# Substitutions in a nanobody against a stress-response A/B barrel protein

One valine stands out at this site: it lies in a strand and offers a binder both a hydrophobic side chain and a backbone open to hydrogen bonding. It belongs to the target, a stress-response A/B barrel domain-containing protein from flowering plants (Mesangiospermae).

Target sequence, possibly a single domain of the protein: MEEGEVKHIVLAKFKESVSEEEIQESIKQYANLVNLVPSMKAFSWGKDLSKENMQQGFTHVFESTFESTQGVAEYVSHPSHVEYATLLLSQLDNVIVVDYKPTPVRL

Starting nanobody (VHH): QVQLVESGGGLVQPGGSLRLSCVASGFTSSSDYIALMGWFRQAPGKEREGLSLIVVATGTTTSYSDSVKGRFTISRDNAKNTVYLQMNSLKPEDTAVYYCVAIIRINRVDYLYWGQGTQVTVSS

Predicted complex (target, then binder):
Amino acid sequence: MEEGEVKHIVLAKFKESVSEEEIQESIKQYANLVNLVPSMKAFSWGKDLSKENMQQGFTHVFESTFESTQGVAEYVSHPSHVEYATLLLSQLDNVIVVDYKPTPVRL
Amino acid sequence: QVQLVESGGGLVQPGGSLRLSCVASGFTSSSDYIALMGWFRQAPGKEREGLSLIVVATGTTTSYSDSVKGRFTISRDNAKNTVYLQMNSLKPEDTAVYYCVAIIRINRVDYLYWGQGTQVTVSS
């Protein structure tokens, strides 16, 4: 049985014209997808804290958790996600999305 | 190498119609694909406004922007990696540069791409 959660990672660079208040409202709408999209199990976010100047302008990291790659596919096509994506894309200069399954490391 | 190219813009009288096309090209691997495509516009002195997006796999669309709802229709031709915007009942306030946008998966990473834009001018 191939069981394993999938992490959906979004790196975002918000336009300078988007205020901090607008960003926080957008994040609330993003987080609310957990309530609207059955396959989305968890959400968290943070601002970049790195000091190595390798973030390439990305300022925010969003993490969502799904139980499977099927769950991610259902999320991507879900009407609530598609509506939110229109808002988010209008606020961004750039975005990168990565999906991965955490691999346990034996020590 | 991946790019989006818009076409179909131009000058049209109020009440007229235009059909915009956007072709995605430059894929080098059969595993690369377009996840989302759609249209934004930017009128002089304004921020870019999202019009509608379409999920390529399912054909699911967002709601249209209120300013264009009922007048504009997004559609796609997957065989040609092409999205269209049918614009009917055009008004002077529809004057803008229209941009194609896409989320494209390249080597298992999704990237945002914008086209160069095509000018639409609605004037009598």

All structures and binding changes here are computational predictions, unconfirmed by measurement. Residues are numbered sequentially along each chain, without an antibody numbering scheme.

The valine is target Val97. In the starting model, the binder's CDR3 loop runs along its strand, with Asp110 bonded to it backbone to backbone and Arg105 forming a salt bridge to target Asp99. CDR2 and nearby framework residues cover a largely helical surface between target Ser77 and Ser90. Each variant is made from the reference, meaning the best design so far, and compared with it.

## 1. p.Thr62Ile

Binder Thr62, in CDR2, rests against target Val82 and Glu83. With isoleucine there, the variant comes out behind in the prediction, and the starting design remains the reference.

No reliable binding pose emerges, so the new contacts are unknown. Isoleucine keeps threonine's branching but adds bulk and lacks its hydroxyl, which may be a poor trade beside a charged glutamate.

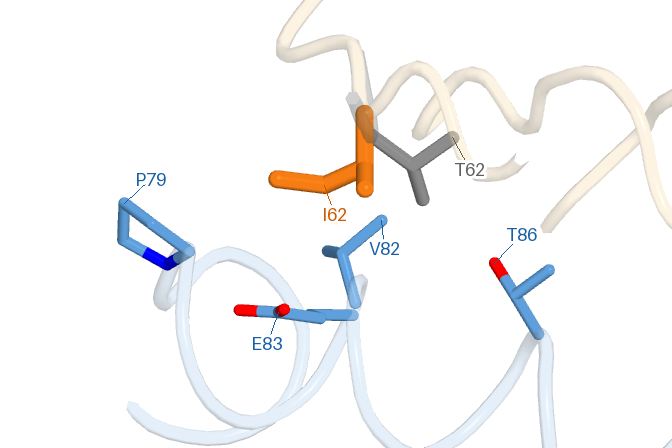
Close-up of p.Thr62Ile, with the old side chain in gray, the new one in orange and target Pro79, Val82, Glu83 and Thr86 in blue. Dashes in these pictures mark polar contacts in a single prediction; the text follows the consensus of the predictions, so the two can differ.

## 2. p.Ile34Pro

Binder Ile34 lies in CDR1 and makes no lasting contact with the target. Proline comes out ahead in the prediction, and this variant becomes the reference.

Pro34 has no steady contact either, but binder Leu112 now also lies against target Asn94. Proline restricts the backbone, so it may help indirectly by shaping CDR1 and its neighbours.

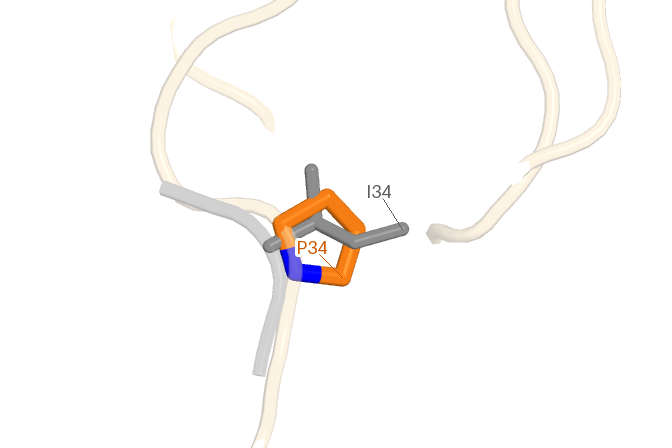
Close-up of p.Ile34Pro, with no target residue near enough to draw.

## 3. p.Thr60Ala

In CDR2, binder Thr60 only grazes target Ser77 and Pro79. The prediction puts the alanine variant behind, so threonine stays.

The complex cannot be modelled with confidence. Alanine removes a polar group, and this part of the loop may prefer a side chain that can hydrogen-bond to its surroundings.

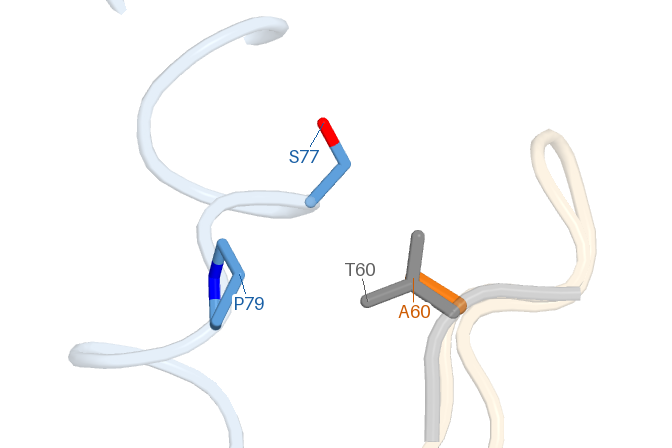
The p.Thr60Ala substitution beside target Ser77 and Pro79.

## 4. p.Ala35Gly

Binder Ala35, in CDR1, has no consistent partner on the target. The glycine variant comes out about level in the prediction and is not carried forward.

Gly35 also lacks a steady contact. The alanine methyl group apparently contributes little to the interface.

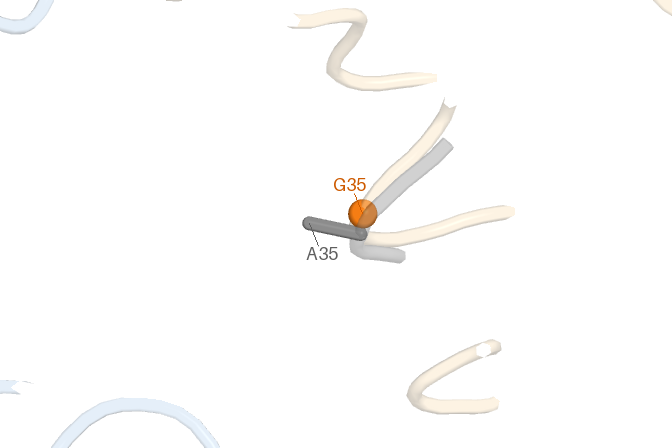
The p.Ala35Gly substitution, with no target residue within drawing range.

## 5. p.Leu112Pro

Binder Leu112, in CDR3, nestles against target Leu89, Asn94 and Val95, between helix and strand. Replacing it with proline leaves the variant far behind in the prediction, and the reference holds.

The model gives no trustworthy placement of the binder. Proline has neither leucine's reach nor a backbone NH, so it probably removes hydrophobic packing and distorts the segment that follows the target strand.

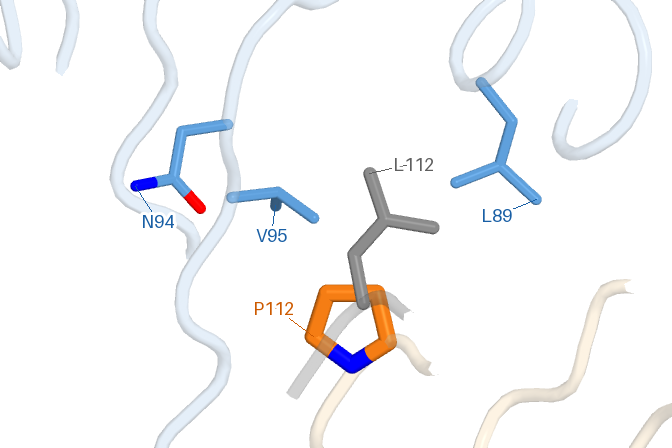
View of p.Leu112Pro with target Leu89, Asn94 and Val95.

## 6. p.Ala35Val

Binder Ala35, still without a steady target contact, now becomes valine. This variant comes out ahead in the prediction, giving a new reference with Pro34 and Val35.

Val35 lightly brushes target Val76, and binder Val55 gains packing against target Val82. Since glycine and alanine fare alike, the benefit may begin only when the side chain is large enough to approach the helix or support nearby binder residues.

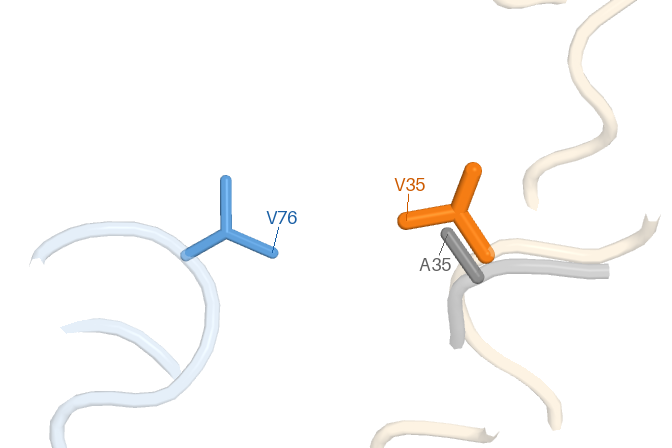
Close-up of p.Ala35Val with target Val76.

## 7. p.Asp110Leu

Binder Asp110, in CDR3, lies against target Val97 and shares a backbone hydrogen bond with it. Leucine comes out far behind in the prediction and is dropped.

No dependable pose is available to inspect. Leucine could in principle make the same backbone bond, which suggests that the aspartate side chain matters in its own right, perhaps through its polarity or its influence on loop shape.

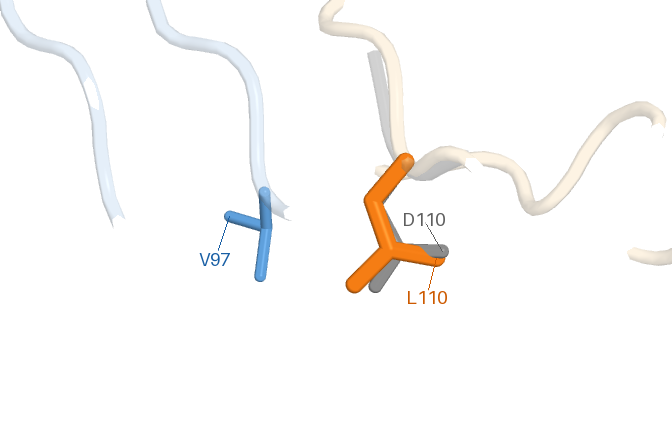
The p.Asp110Leu substitution next to target Val97.

## 8. p.Ile103Asn

Binder Ile103, also in CDR3, makes glancing contact with target Leu89 and Val95. In the prediction, the asparagine variant falls far behind, leaving the reference unchanged.

Its bound arrangement is uncertain. A polar amide is plausibly ill suited to these hydrophobic neighbours, and isoleucine may also help support CDR3.

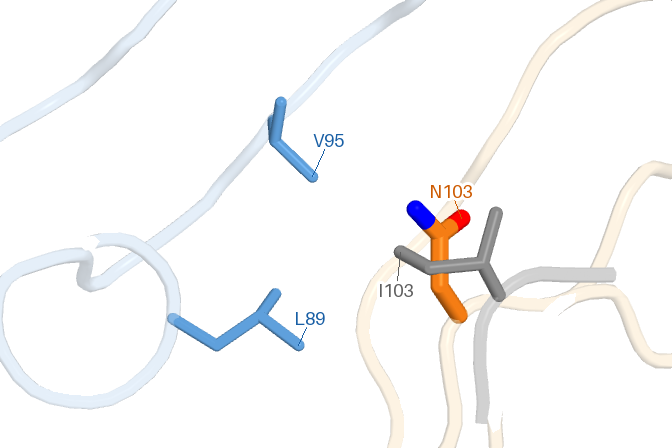
View of p.Ile103Asn with target Leu89 and Val95.

## 9. p.Ile103Tyr

The same binder Ile103, at the fringe of target Leu89 and Val95, is changed to tyrosine. The variant comes out far behind in the prediction, and isoleucine is retained.

Again the model settles on no convincing pose. The aromatic ring may be too large for the space. Taken with asparagine, this suggests a need for a nonpolar side chain of about isoleucine's shape.

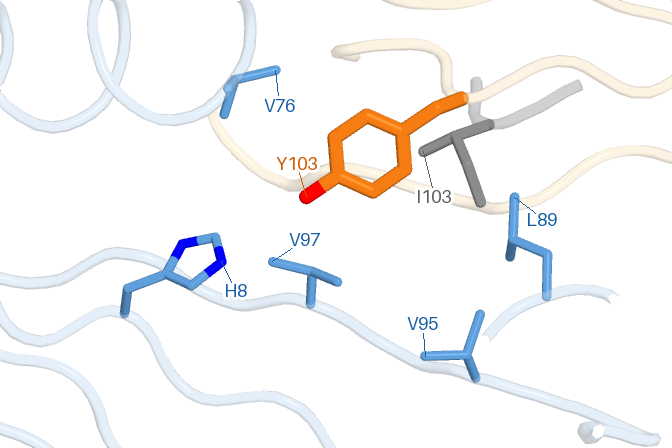
The p.Ile103Tyr substitution among target His8, Val76, Leu89, Val95 and Val97.

## 10. p.Tyr111Ile

Binder Tyr111, in CDR3, leans on Ile96 of the target strand. Isoleucine puts the design far behind in the prediction and is not kept.

Ile111 loses that packing and merely skims target Val95. In CDR2, binder Val55 also parts from target Val82, and binder Thr60 from target Pro79. The broad ring probably covers Ile96 in a way the shorter side chain cannot, helping to seat the whole nanobody.

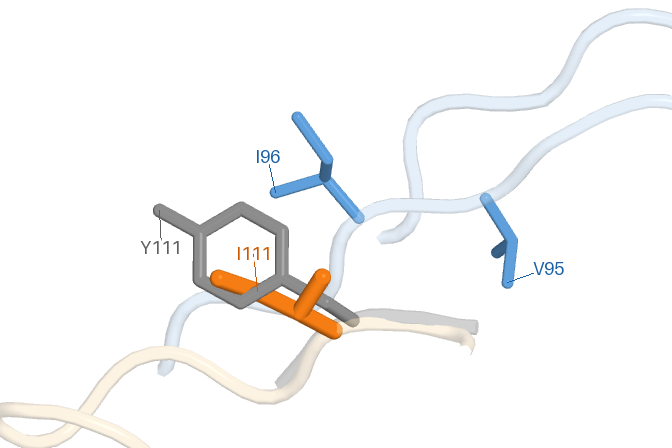
Close-up of p.Tyr111Ile with target Val95 and Ile96.

## 11. p.Ser30Pro

Binder Ser30, in CDR1, has no persistent contact with the target. With proline, the variant is roughly even with the reference in the prediction, so serine remains.

Pro30 finds no steady partner either. Stiffening the loop seems to matter less here than at position 34.

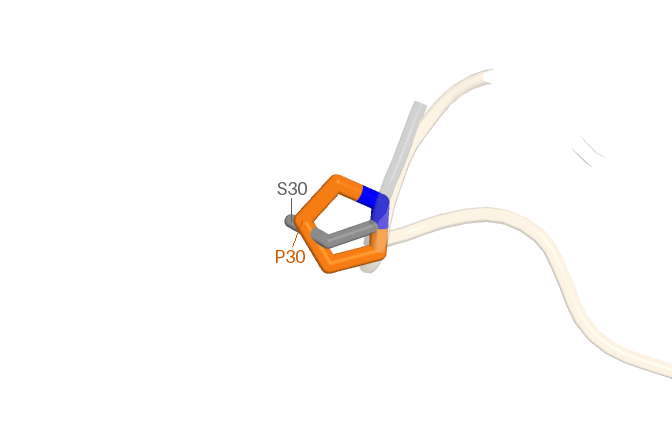
View of p.Ser30Pro, with no target residue close enough to appear.

## 12. p.Asp110Ile

Isoleucine replaces binder Asp110, the backbone partner and packing neighbour of target Val97. The result is far behind in the prediction, and the reference stands.

Ile110 preserves both interactions with Val97, but binder Val109 loses its packing against target Val98. As with leucine, a hydrophobic side chain may unsettle the way CDR3 lies along the strand.

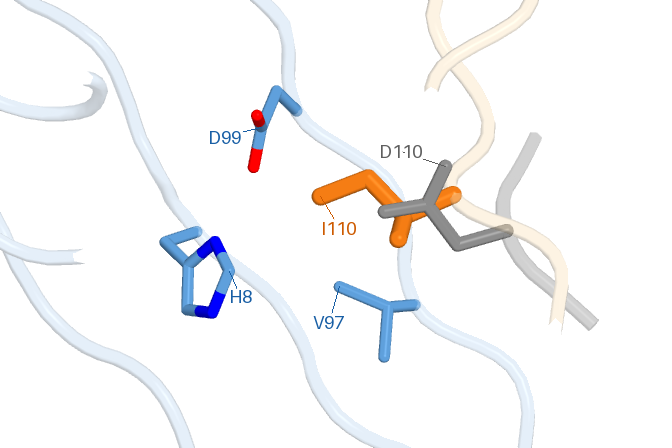
The p.Asp110Ile substitution with target His8, Val97 and Asp99.

## 13. p.Thr60Asp

In the current reference, binder Thr60 hydrogen-bonds to the backbone of target Ser77 and sits against Pro79. Aspartate comes out ahead in the prediction and joins Pro34 and Val35 in the new reference.

Asp60 has no steady target contact. Instead, binder Thr61 takes over the bond to the Ser77 backbone and packs against Ser77 and Pro79. Binder Val55 loses contact with target Val82, and binder Thr62 with both Val82 and Glu83.

CDR2 appears to rearrange. A charged side chain that is comfortable in water could favor this arrangement in a way that alanine does not, although the two are tested on different references.

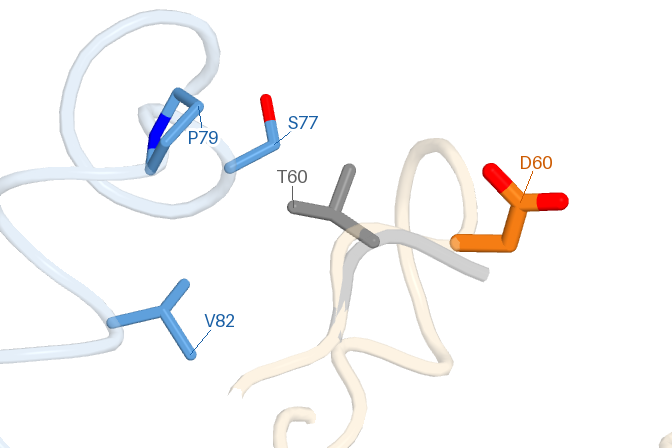
Close-up of p.Thr60Asp with target Ser77, Pro79 and Val82.

## 14. p.Asp110Ile

This substitution recurs, now on the reference containing Asp60, where binder Asp110 still bonds to and rests against target Val97. Once more the variant comes out far behind in the prediction and is discarded.

The Val97 interactions survive, but the pose shifts. Binder Tyr33 meets target Val72 and Val76, and binder Pro34 meets target Ala73. Meanwhile, binder Thr61 loses its hydrogen bond and packing with target Ser77, and binder Val109 leaves target Val98. The added CDR1 contacts apparently do not make up for the disturbance to CDR2 and CDR3.

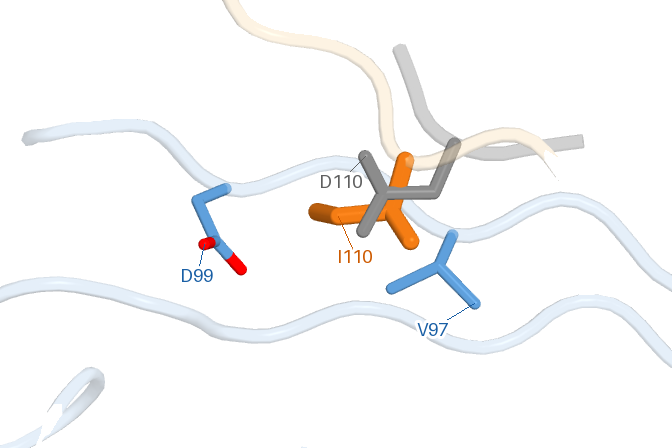
View of p.Asp110Ile with target Val97 and Asp99.

## 15. p.Leu53Phe

Binder Leu53, in CDR2, fits against Ala85 and Thr86 on the target's helical surface. The prediction places phenylalanine far behind, so leucine stays.

Phe53 keeps Thr86 but trades Ala85 for Leu89, and binder Ile103 now presses on target Leu89 too. These contacts alone do not explain so large a setback. The rigid ring may fit the helix less closely than leucine does.

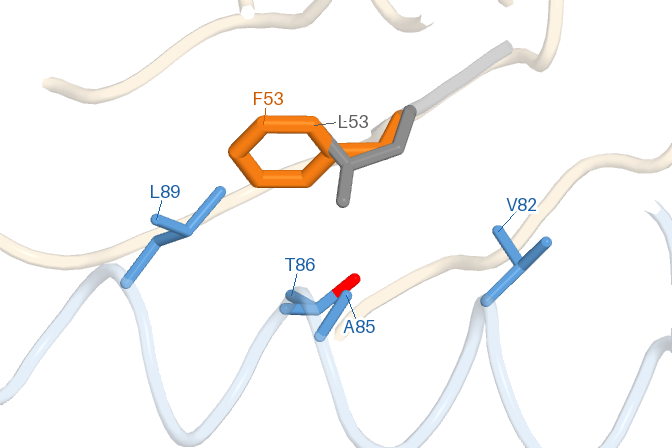
The p.Leu53Phe substitution with target Val82, Ala85, Thr86 and Leu89.

## 16. p.Asp110Val

Binder Asp110, paired with target Val97 as before, is exchanged for valine. This variant comes out behind in the prediction and is not adopted.

Val110 maintains the backbone bond and packing with Val97, while the binder moves. Its Tyr33 reaches target Val72 and Val76, and its Pro34 reaches target Ala73. Binder Thr61 gives up its bond and packing with target Ser77, and framework Phe40 separates from target Ser90.

Valine costs less than leucine or isoleucine, possibly because it is smaller. All three remove the charge, which points to a role for aspartate that the direct contacts do not reveal.

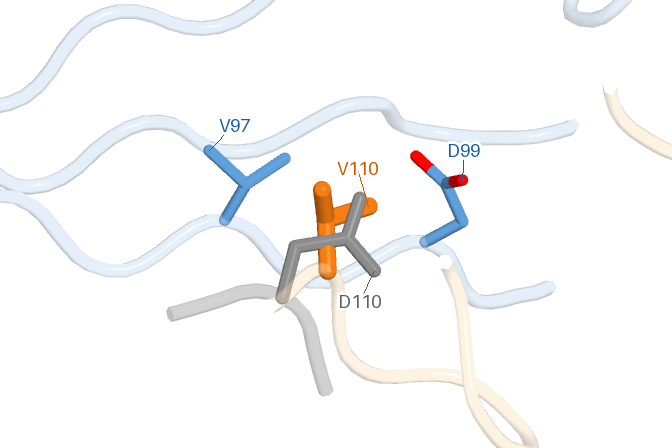
Close-up of p.Asp110Val with target Val97 and Asp99.

## 17. p.Val55Met

Binder Val55, in CDR2, is in contact with target Val76 in this reference. With methionine, the design comes out far behind in the prediction, and valine is kept.

Met55 still touches Val76 and extends to target Val82, so lost contacts do not account for the result. The longer, more flexible chain may crowd the interface or be costly to hold in place.

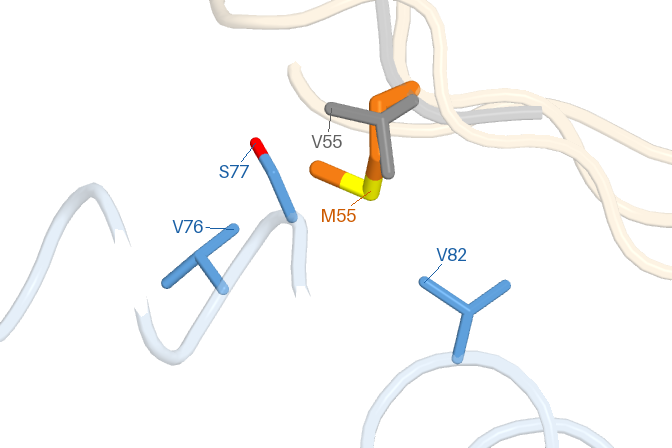
View of p.Val55Met with target Val76, Ser77 and Val82.

## The resulting design

The best design overall is variant 13, which carries p.Ile34Pro, p.Ala35Val and p.Thr60Asp. It comes out far ahead of the starting nanobody in the prediction, and its interface is modelled with confidence.

Final sequence: QVQLVESGGGLVQPGGSLRLSCVASGFTSSSDYPVLMGWFRQAPGKEREGLSLIVVATGDTTSYSDSVKGRFTISRDNAKNTVYLQMNSLKPEDTAVYYCVAIIRINRVDYLYWGQGTQVTVSS

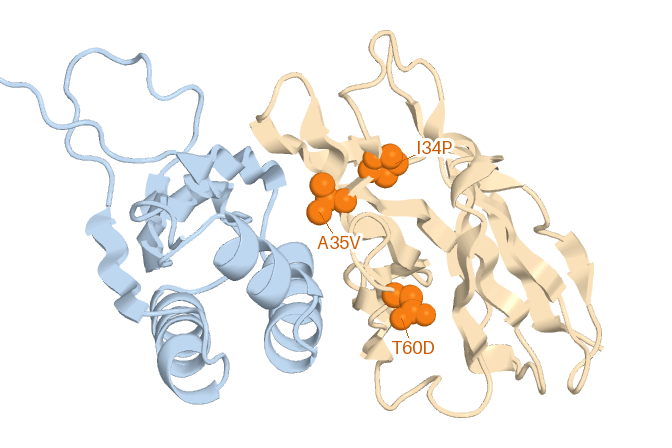
The whole final complex, with the target in pale blue, the binder in pale orange and the side chains that differ from the start as orange spheres.

## What this target wants from a binder

Along the target strand, the predictions favor a CDR3 that combines backbone pairing with hydrophobic packing. Binder Asp110 bonds to target Val97, while binder Val109 covers Val98, Tyr111 covers Ile96, and Leu112 covers Asn94 and Val95. Among the residues tried, the preferred ones are aspartate at 110, an aromatic ring at 111, leucine at 112 and a supporting isoleucine at 103. The initial salt bridge from binder Arg105 is not among the final contacts.

On the helical surface, the predictions favor modestly sized aliphatic side chains in CDR2, with Leu53 against target Ala85 and Thr86 and Val55 against target Val76. Framework Phe40 covers target Leu89 and Ser90. Small hydroxyl-bearing residues supply hydrogen bonds, from binder Thr61 to the target Ser77 backbone and from binder Ser63 to target Thr86.

The predicted gains come from the margins of the interface, where proline at 34, valine at 35 and aspartate at 60 make little or no direct contact and probably help position other residues. The predictions disfavor aliphatic replacements at 110, proline at 112, loss of the ring at 111, asparagine or tyrosine at 103, alanine at 60, and the bulkier residues tried at 53, 55 and 62. At 53 and 55, the larger side chain reaches a new target residue and still weakens predicted binding.